The starting design was a 75-residue minibinder against a nucleoside 2-deoxyribosyltransferase from Lachnospiraceae. All structures and binding outcomes described here were computational predictions, and none was measured.

Target sequence: MLLSIIIAQNQELIIIKVEFDMKIFLGAPIQQVQNQDGLVMPNVKSMIEYIIETLQKEHNQVFSAHVEEEFGRVTESFSDEDICKRDYKWMNECDTYIAVFPNDAKNKMIQSAGTNVELGWATTLNKEIVLIYDFSKKQQLSKLVRGLQGIAHVKCIDLNEVMKDAHSLTQTL

Starting design: SSASPVERFPGPSAGVTPEEAREAQRRLRDKLRGSPRVRTLEDGAELVRRAVRRQGVTDPELVEAFAAAARAALQ

In silico complex, binder last:
């Protein structure tokens, strides 16, 4: 929804039309979090649903492979090429790329080559980047991901804070 | 495109009626008050700063003037 903001400055009226609602590409591992049945693990599914719901309450448009692939249920119906085309299209369209690095059942950070590829795209396309990970596990991120704020527009949020208070995520955006 | 993200109008004949200005203010207030991310006046100001910067405004004084409009709308 476009909103007009009108100010007076130097004997002029100045008007901007802004969109507060963003297009957000929410990146998170799928392959590494699927059970033997192909379904995404329930705790990861719940986390992703919570994040999506939080973003949508602010009227953001959320692009999510988890949603499109029904949390693993229909993942095998998509070719690798179609997934890549879809994700690259979303990357070009989005205002913000959010990368979520969840933990596994052994409380270790789940690594995702796909997320790292998307971070490379986001960097070169000059996107706003938000990293959501458990700050106590920062050293489990690759060196290049840890260093992204040196060359890209990166904000980091502790995963535990996001899950505790949705405001920590929406305030950062 | 090289188009400016803002429109500028000299004087009181800006093509914006007082009614239109009041409606714009009301819609801004409702949007900010309805947002879970806005808990304080400064939250509203920051939301506006980010939105204005995304539209291509780079002048920090202009960004802050729009942010001040957010605080005024919330009061």
């Amino acid at each position: 929804m476009l909103l007009s903001i009108i100010i007076a400055q130097n004997q002029e009226l100045i008007i901007i039309k802004v969109e507060f609602d963003m297009k957000i590409f929410l990146g998170a591992p799928i392959q590494q979090v699927q059970n033997q049945d192909g379904l995404v693990m329930p705790n990861v599914k719940s986390m992703i649903e919570y994040i999506i719901e939080t973003l949508q309450k602010e009227h953001n448009q959320v692009f999510s492979a988890h949603v499109e692939e029904e949390f693993g249920r229909v993942t095998e119906s998509f070719s690798d090429e179609d997934i890549c085309k879809r994700d690259y299209k979303w990357m070009n369209e989005c205002d913000t790329y959010i990368a979520v690095f969840p933990n596994d059942a052994k409380n270790k950070m789940i690594q995702s080559a796909g997320t790292n590829v998307e971070l490379g795209w986001a960097t070169t396309l000059n996107k706003e980047i938000v990293l959501i990970y458990d700050f106590s596990k920062k050293q489990q991120l690759s060196k290049l991901v840890r260093g992204l704020q040196g060359i890209a527009h990166v904000k980091c949020i502790d995963l535990n804070e996001v899950m505790k208070d949705a405001h920590s995520l929406t305030q950062t955006l | 495109s090289s188009a400016s993200p803002v429109e500028r109008f000299p004087g009181p004949s800006a093509g914006v009626t007082p009614e239109e200005a009041r409606e714009a203010q009301r819609r801004l207030r409702d949007k900010l008050r309805g947002s879970p991310r806005v808990r304080t006046l400064e939250d509203g100001a920051e939301l506006v700063r980010r939105a204005v910067r995304r539209q291509g405004v780079t002048d920090p004084e202009l960004v802050e003037a729009f942010a001040a409009a957010a605080r005024a709308a919330l009061q």

The binder's single strand paired with a target strand, forming backbone hydrogen bonds from E7, F9 and G11 to target I15, L13 and Q11. Its three helices covered a hydrophobic surface made of target L3, I5, I7, I14, I16, V18 and F20. At the margins, binder K31 formed a salt bridge with target D21, while R37 and R50 reached the target's C-terminus. Each mutant was made from the working design, the best obtained up to that point, and compared with it.

F9L was predicted to be neutral for binding. Leucine kept both the backbone hydrogen bond to target L13 and the contact with target I15, suggesting that this strand position did not need an aromatic ring.

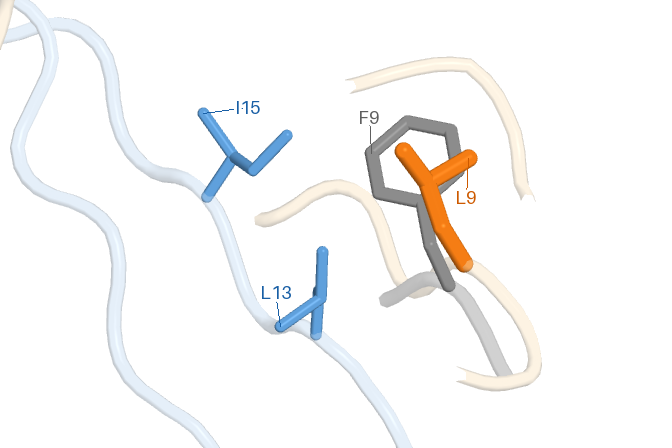
F9L beside target L13 and I15, with the old side chain gray, the new one orange and target residues blue. Each close-up shows one of several predicted models, with close polar atoms joined by dashes; the text goes by what most predictions agree on, which may be fewer bonds.

The R8M mutant's engagement with the target likely remained steady. Methionine gave up the salt bridge to target E12 but still lay against target I14, so the charge pair appeared dispensable.

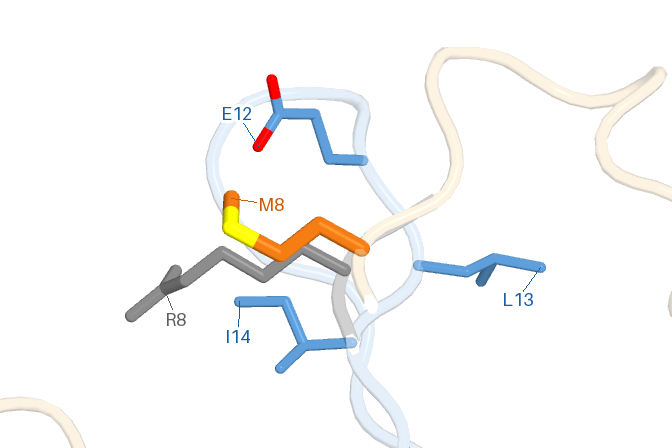
R8M with target E12, L13 and I14.

E7N with A24V was predicted to be affinity-neutral. Position 7 bonded to target I15 through its backbone, which asparagine preserved. In the first helix, valine met the same target residues as alanine had, S4 and I6.

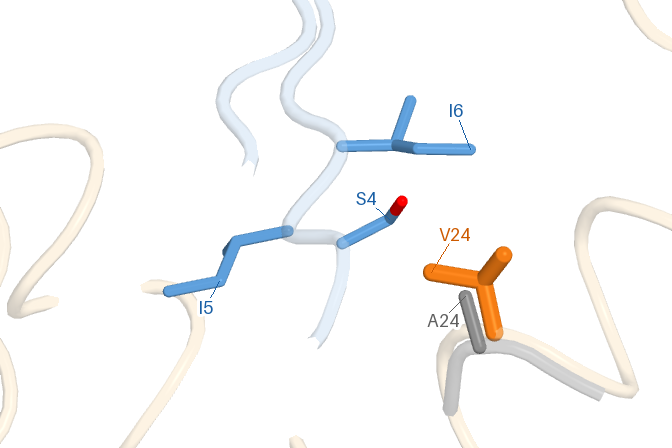
A24V with target S4, I5 and I6.

With L47A and R54K, both in the second helix, the modelled bond with the target was about as strong as before. Alanine still reached target F20, and binder L32 now joined it there. Lysine traded arginine's contact with target M22 for a salt bridge to target D95, so losses and gains may have balanced.

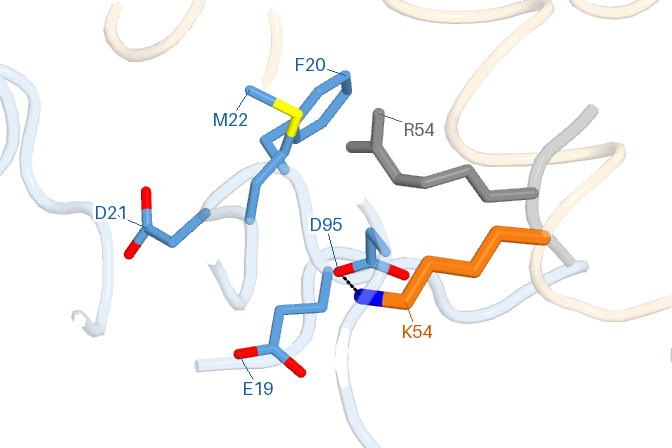
R54K with target E19, F20, D21, M22 and D95.

E7I with A21L did not appreciably alter the predicted association. The backbone bond to target I15 again survived a new side chain. Leucine rested against target I6, which alanine had only grazed, but the pair brought no evident benefit.

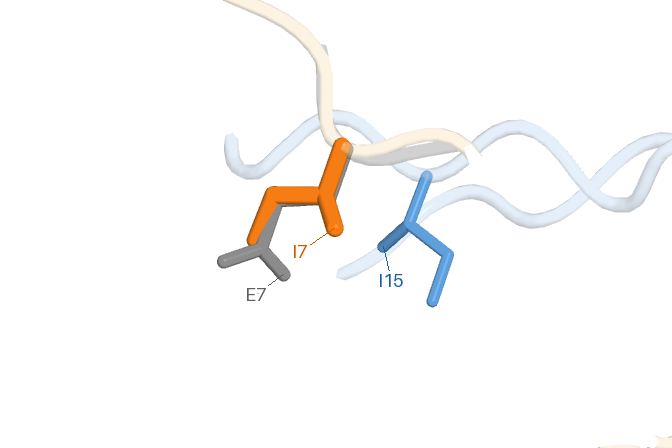
E7I with target I15.

L47I was likely neutral for binding. The isomeric side chain stayed against target F20, and the loss of a few peripheral polar contacts, including binder R37's backbone bond to target E58, had no apparent cost.

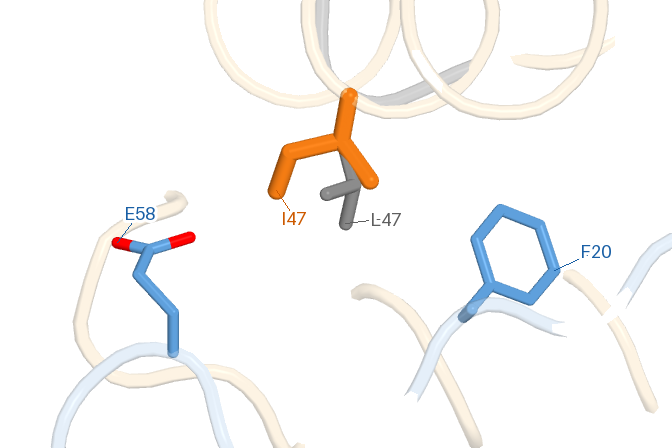
L47I with target F20 and E58, the old binder laid onto the new pose.

The A69V mutant's predicted engagement held steady. In the third helix, valine turned a glancing approach to target I5 and I7 into firm contact with I5. Binder A24 meanwhile lost target I6, perhaps offsetting the gain.

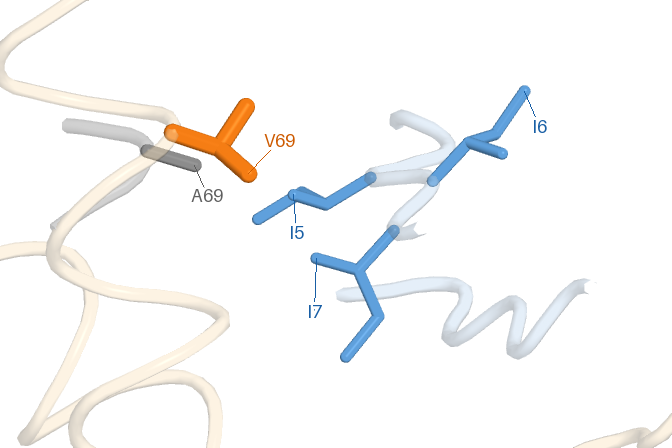
A69V with target I5, I6 and I7.

R50D was affinity-neutral in the prediction. Arginine had hydrogen-bonded to the backbone of target Q171, T172 and L173, whereas aspartate made no lasting contact. Those bonds may have been worth little, or their loss was offset by removing a positive charge near target K155. The starting design remained the working design.

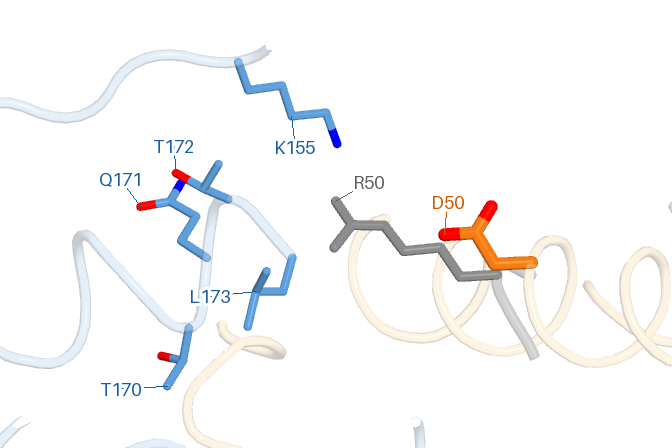
R50D with target K155 and T170 to L173.

In the Q55N mutant, the modelled bond with the target was stronger. Glutamine, in the second helix, had touched target I16 and V18 and bonded to the backbone of target K17; asparagine kept only V18. However, binder R54 gained a hydrogen bond to the backbone of target F20, and binder P36 shifted from target E58 to K57. The shorter amide may have let the helix settle more favorably. This mutant became the working design.

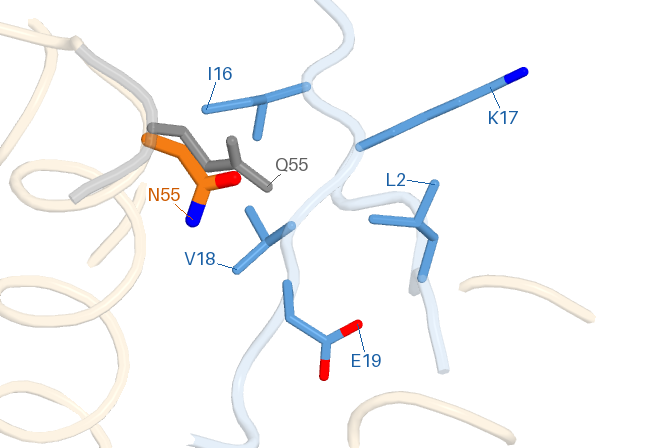
Q55N with target L2 and I16 to E19.

A51D greatly weakened the predicted association. Alanine had sat against target F20, and aspartate touched both F20 and V18. Despite the added contact, burying a carboxylate between hydrophobic side chains probably cost hydration that nothing there could replace.

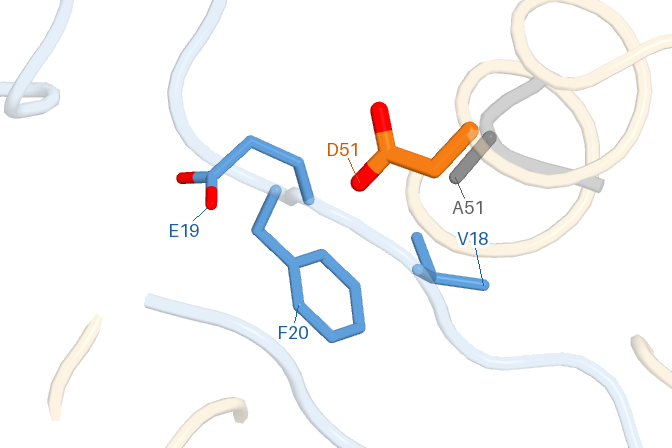
A51D with target V18, E19 and F20.

F66G was predicted to be beneficial for binding. Phenylalanine had reached from the third helix to target I5, I7 and I16, while glycine only skirted I5 and I7. Elsewhere, binder A65 met target I7, and binder P5 and N55 gained hydrogen bonds to the backbone of target K17 and E19, although binder V6 and L28 lost hydrophobic contacts. Removing the ring may have allowed a better overall seating, an effect that contacts at position 66 alone would not suggest. The change was carried forward.

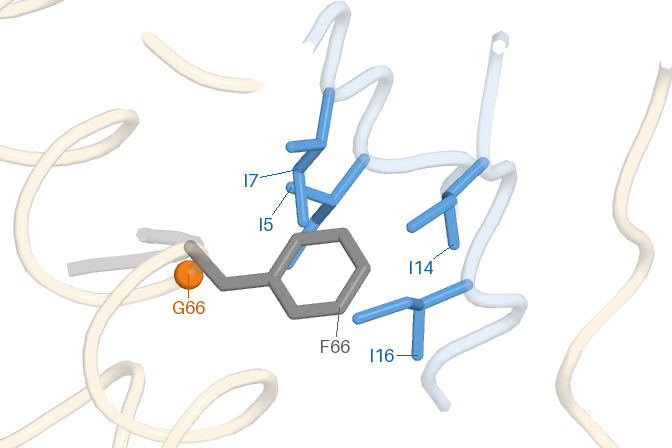
F66G with target I5, I7, I14 and I16.

When F9L was made on this background, engagement likely remained steady. Leucine lost the contact with target I15 this time but held the backbone bond to target L13, again suggesting that strand pairing mattered more than the ring.

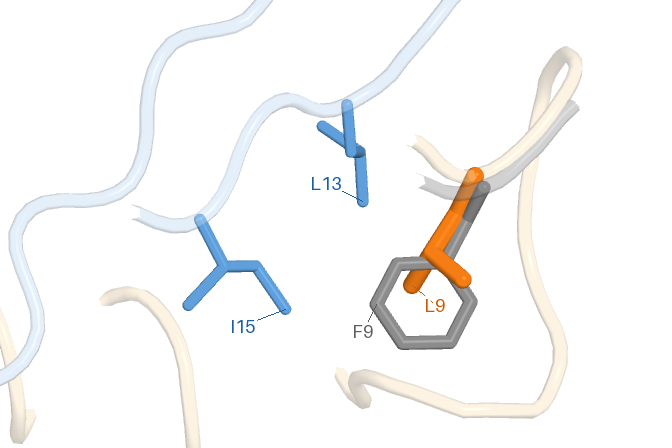
F9L with target L13 and I15.

L28K was predicted to be strongly affinity-reducing. Leucine, in the first helix, had lain against target F20. The mutant could not be placed reliably on the target, so its contacts were unknown, but a charge would plausibly be ill suited to that hydrophobic site.

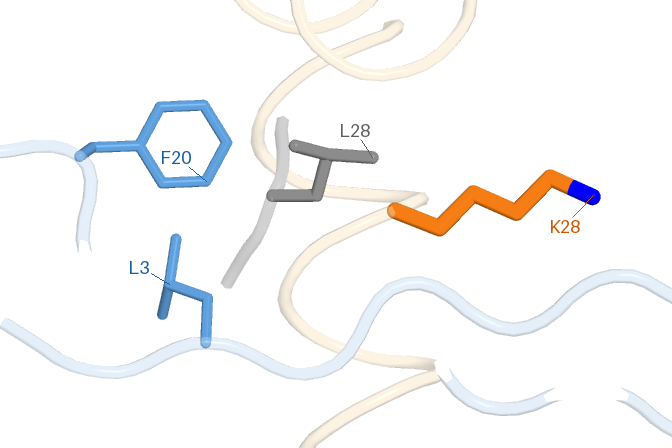
L28K with target L3 and F20, the mutant laid onto the earlier design's pose.

With L32I and S35T together, the modelled bond was stronger than in the working design. Neither residue at position 32 held a consistent target contact, and threonine, like serine, only brushed target E58. Binder R8 regained contact with target E12 and binder L28 with target I5, hinting at an indirect adjustment. The altered residues' own contacts did not explain the gain, and neither change could be credited alone. Both were retained.

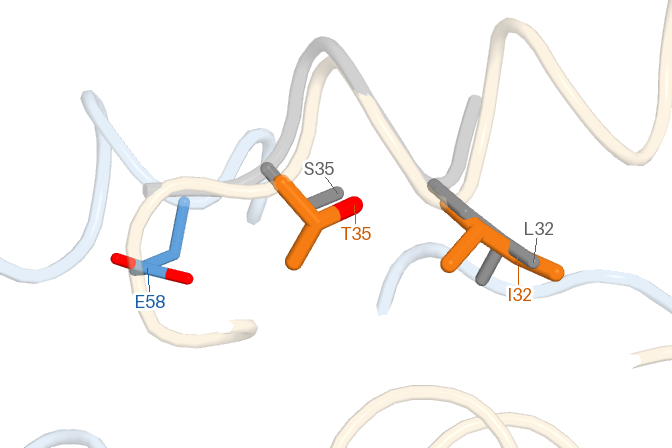
S35T and L32I with target E58.

G11E left the predicted association essentially unaltered. Glutamate lost glycine's backbone bond to target Q11 and only grazed target Q11 and L13, suggesting that this end of the strand pairing could loosen at little cost.

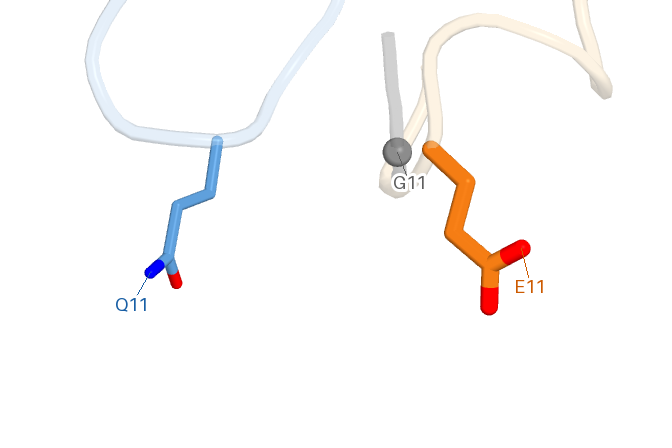
G11E with target Q11.

R54T was likely detrimental to binding. Arginine had touched target M22 and D95 while bonding to the backbone of target F20; threonine kept only D95. Binder R50 also lost its bonds to the target's C-terminus. The short, neutral side chain probably could not span the site.

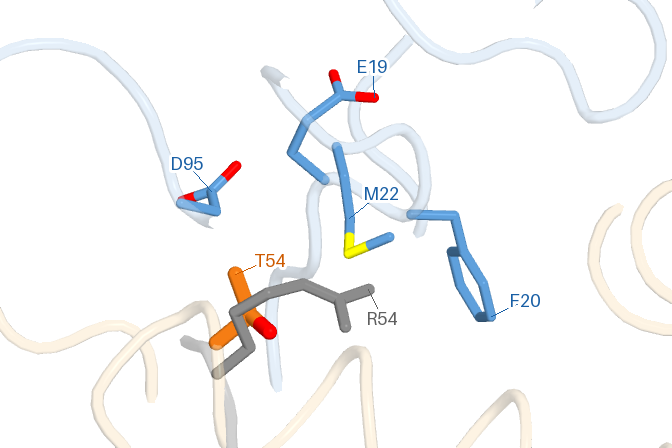
R54T with target E19, F20, M22 and D95.

The V52K mutant's predicted engagement faded sharply. Valine, in the second helix, had sat lightly beside target I5, I16 and V18, whereas lysine pressed against I5 and I16. As with A51D, the extra contact probably came at the price of placing a charge among nonpolar residues.

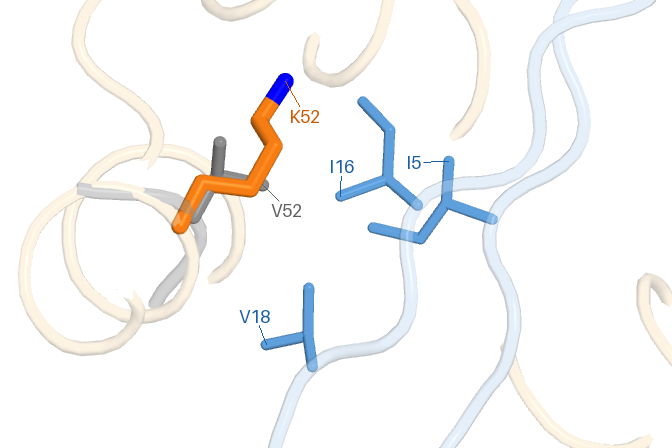
V52K with target I5, I16 and V18.

R54N was strongly affinity-reducing in the prediction. Asparagine lost both the bond to the backbone of target F20 and the contact with target D95, and scarcely reached target M22. Since threonine had also fared worse, while lysine was tolerated in an earlier double mutant, the position appeared to need length, positive charge or both.

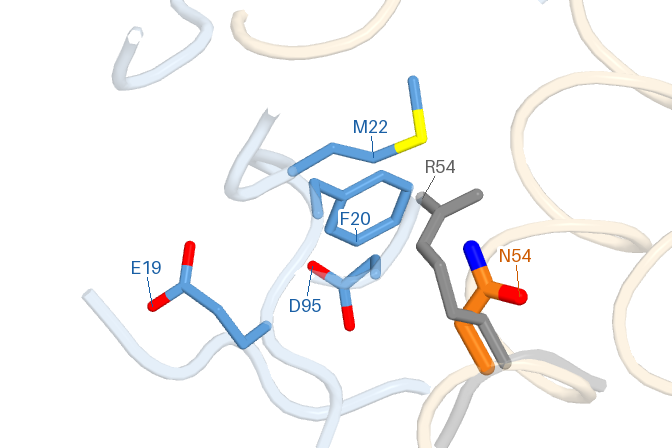
R54N with target E19, F20, M22 and D95.

The best design overall combined Q55N, F66G, L32I and S35T. It was predicted to bind far better than the starting design, and its interface was modelled with confidence.

Final design: SSASPVERFPGPSAGVTPEEAREAQRRLRDKIRGTPRVRTLEDGAELVRRAVRRNGVTDPELVEAGAAAARAALQ

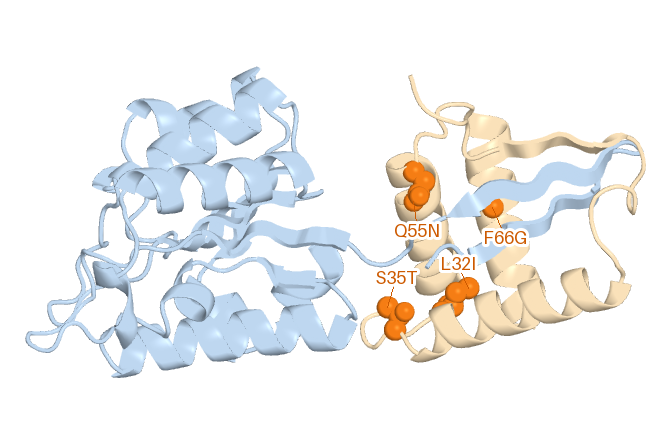
The final complex, with the target pale blue, the binder pale orange and side chains differing from the start shown as orange spheres.

Taken together, the predictions favored a binder that paired its backbone with the target strand from L13 to K17 and covered the hydrophobic surface around target I5, I16, V18 and F20. The strand side chains at binder positions 7 to 9 tolerated substitution. The helical face was more demanding, favoring leucine at 28, alanine at 51 and valine at 52 over the charged replacements tried, while position 47 accepted other nonpolar residues. Beside target M22 and D95, position 54 favored a long, basic side chain.

More contact was not in itself favored: asparagine did better than glutamine at 55, and glycine better than phenylalanine at 66, while I32 and T35 were supported only as a pair. The changes to avoid, according to the predictions, were charges facing the hydrophobic surface and short, neutral side chains at position 54.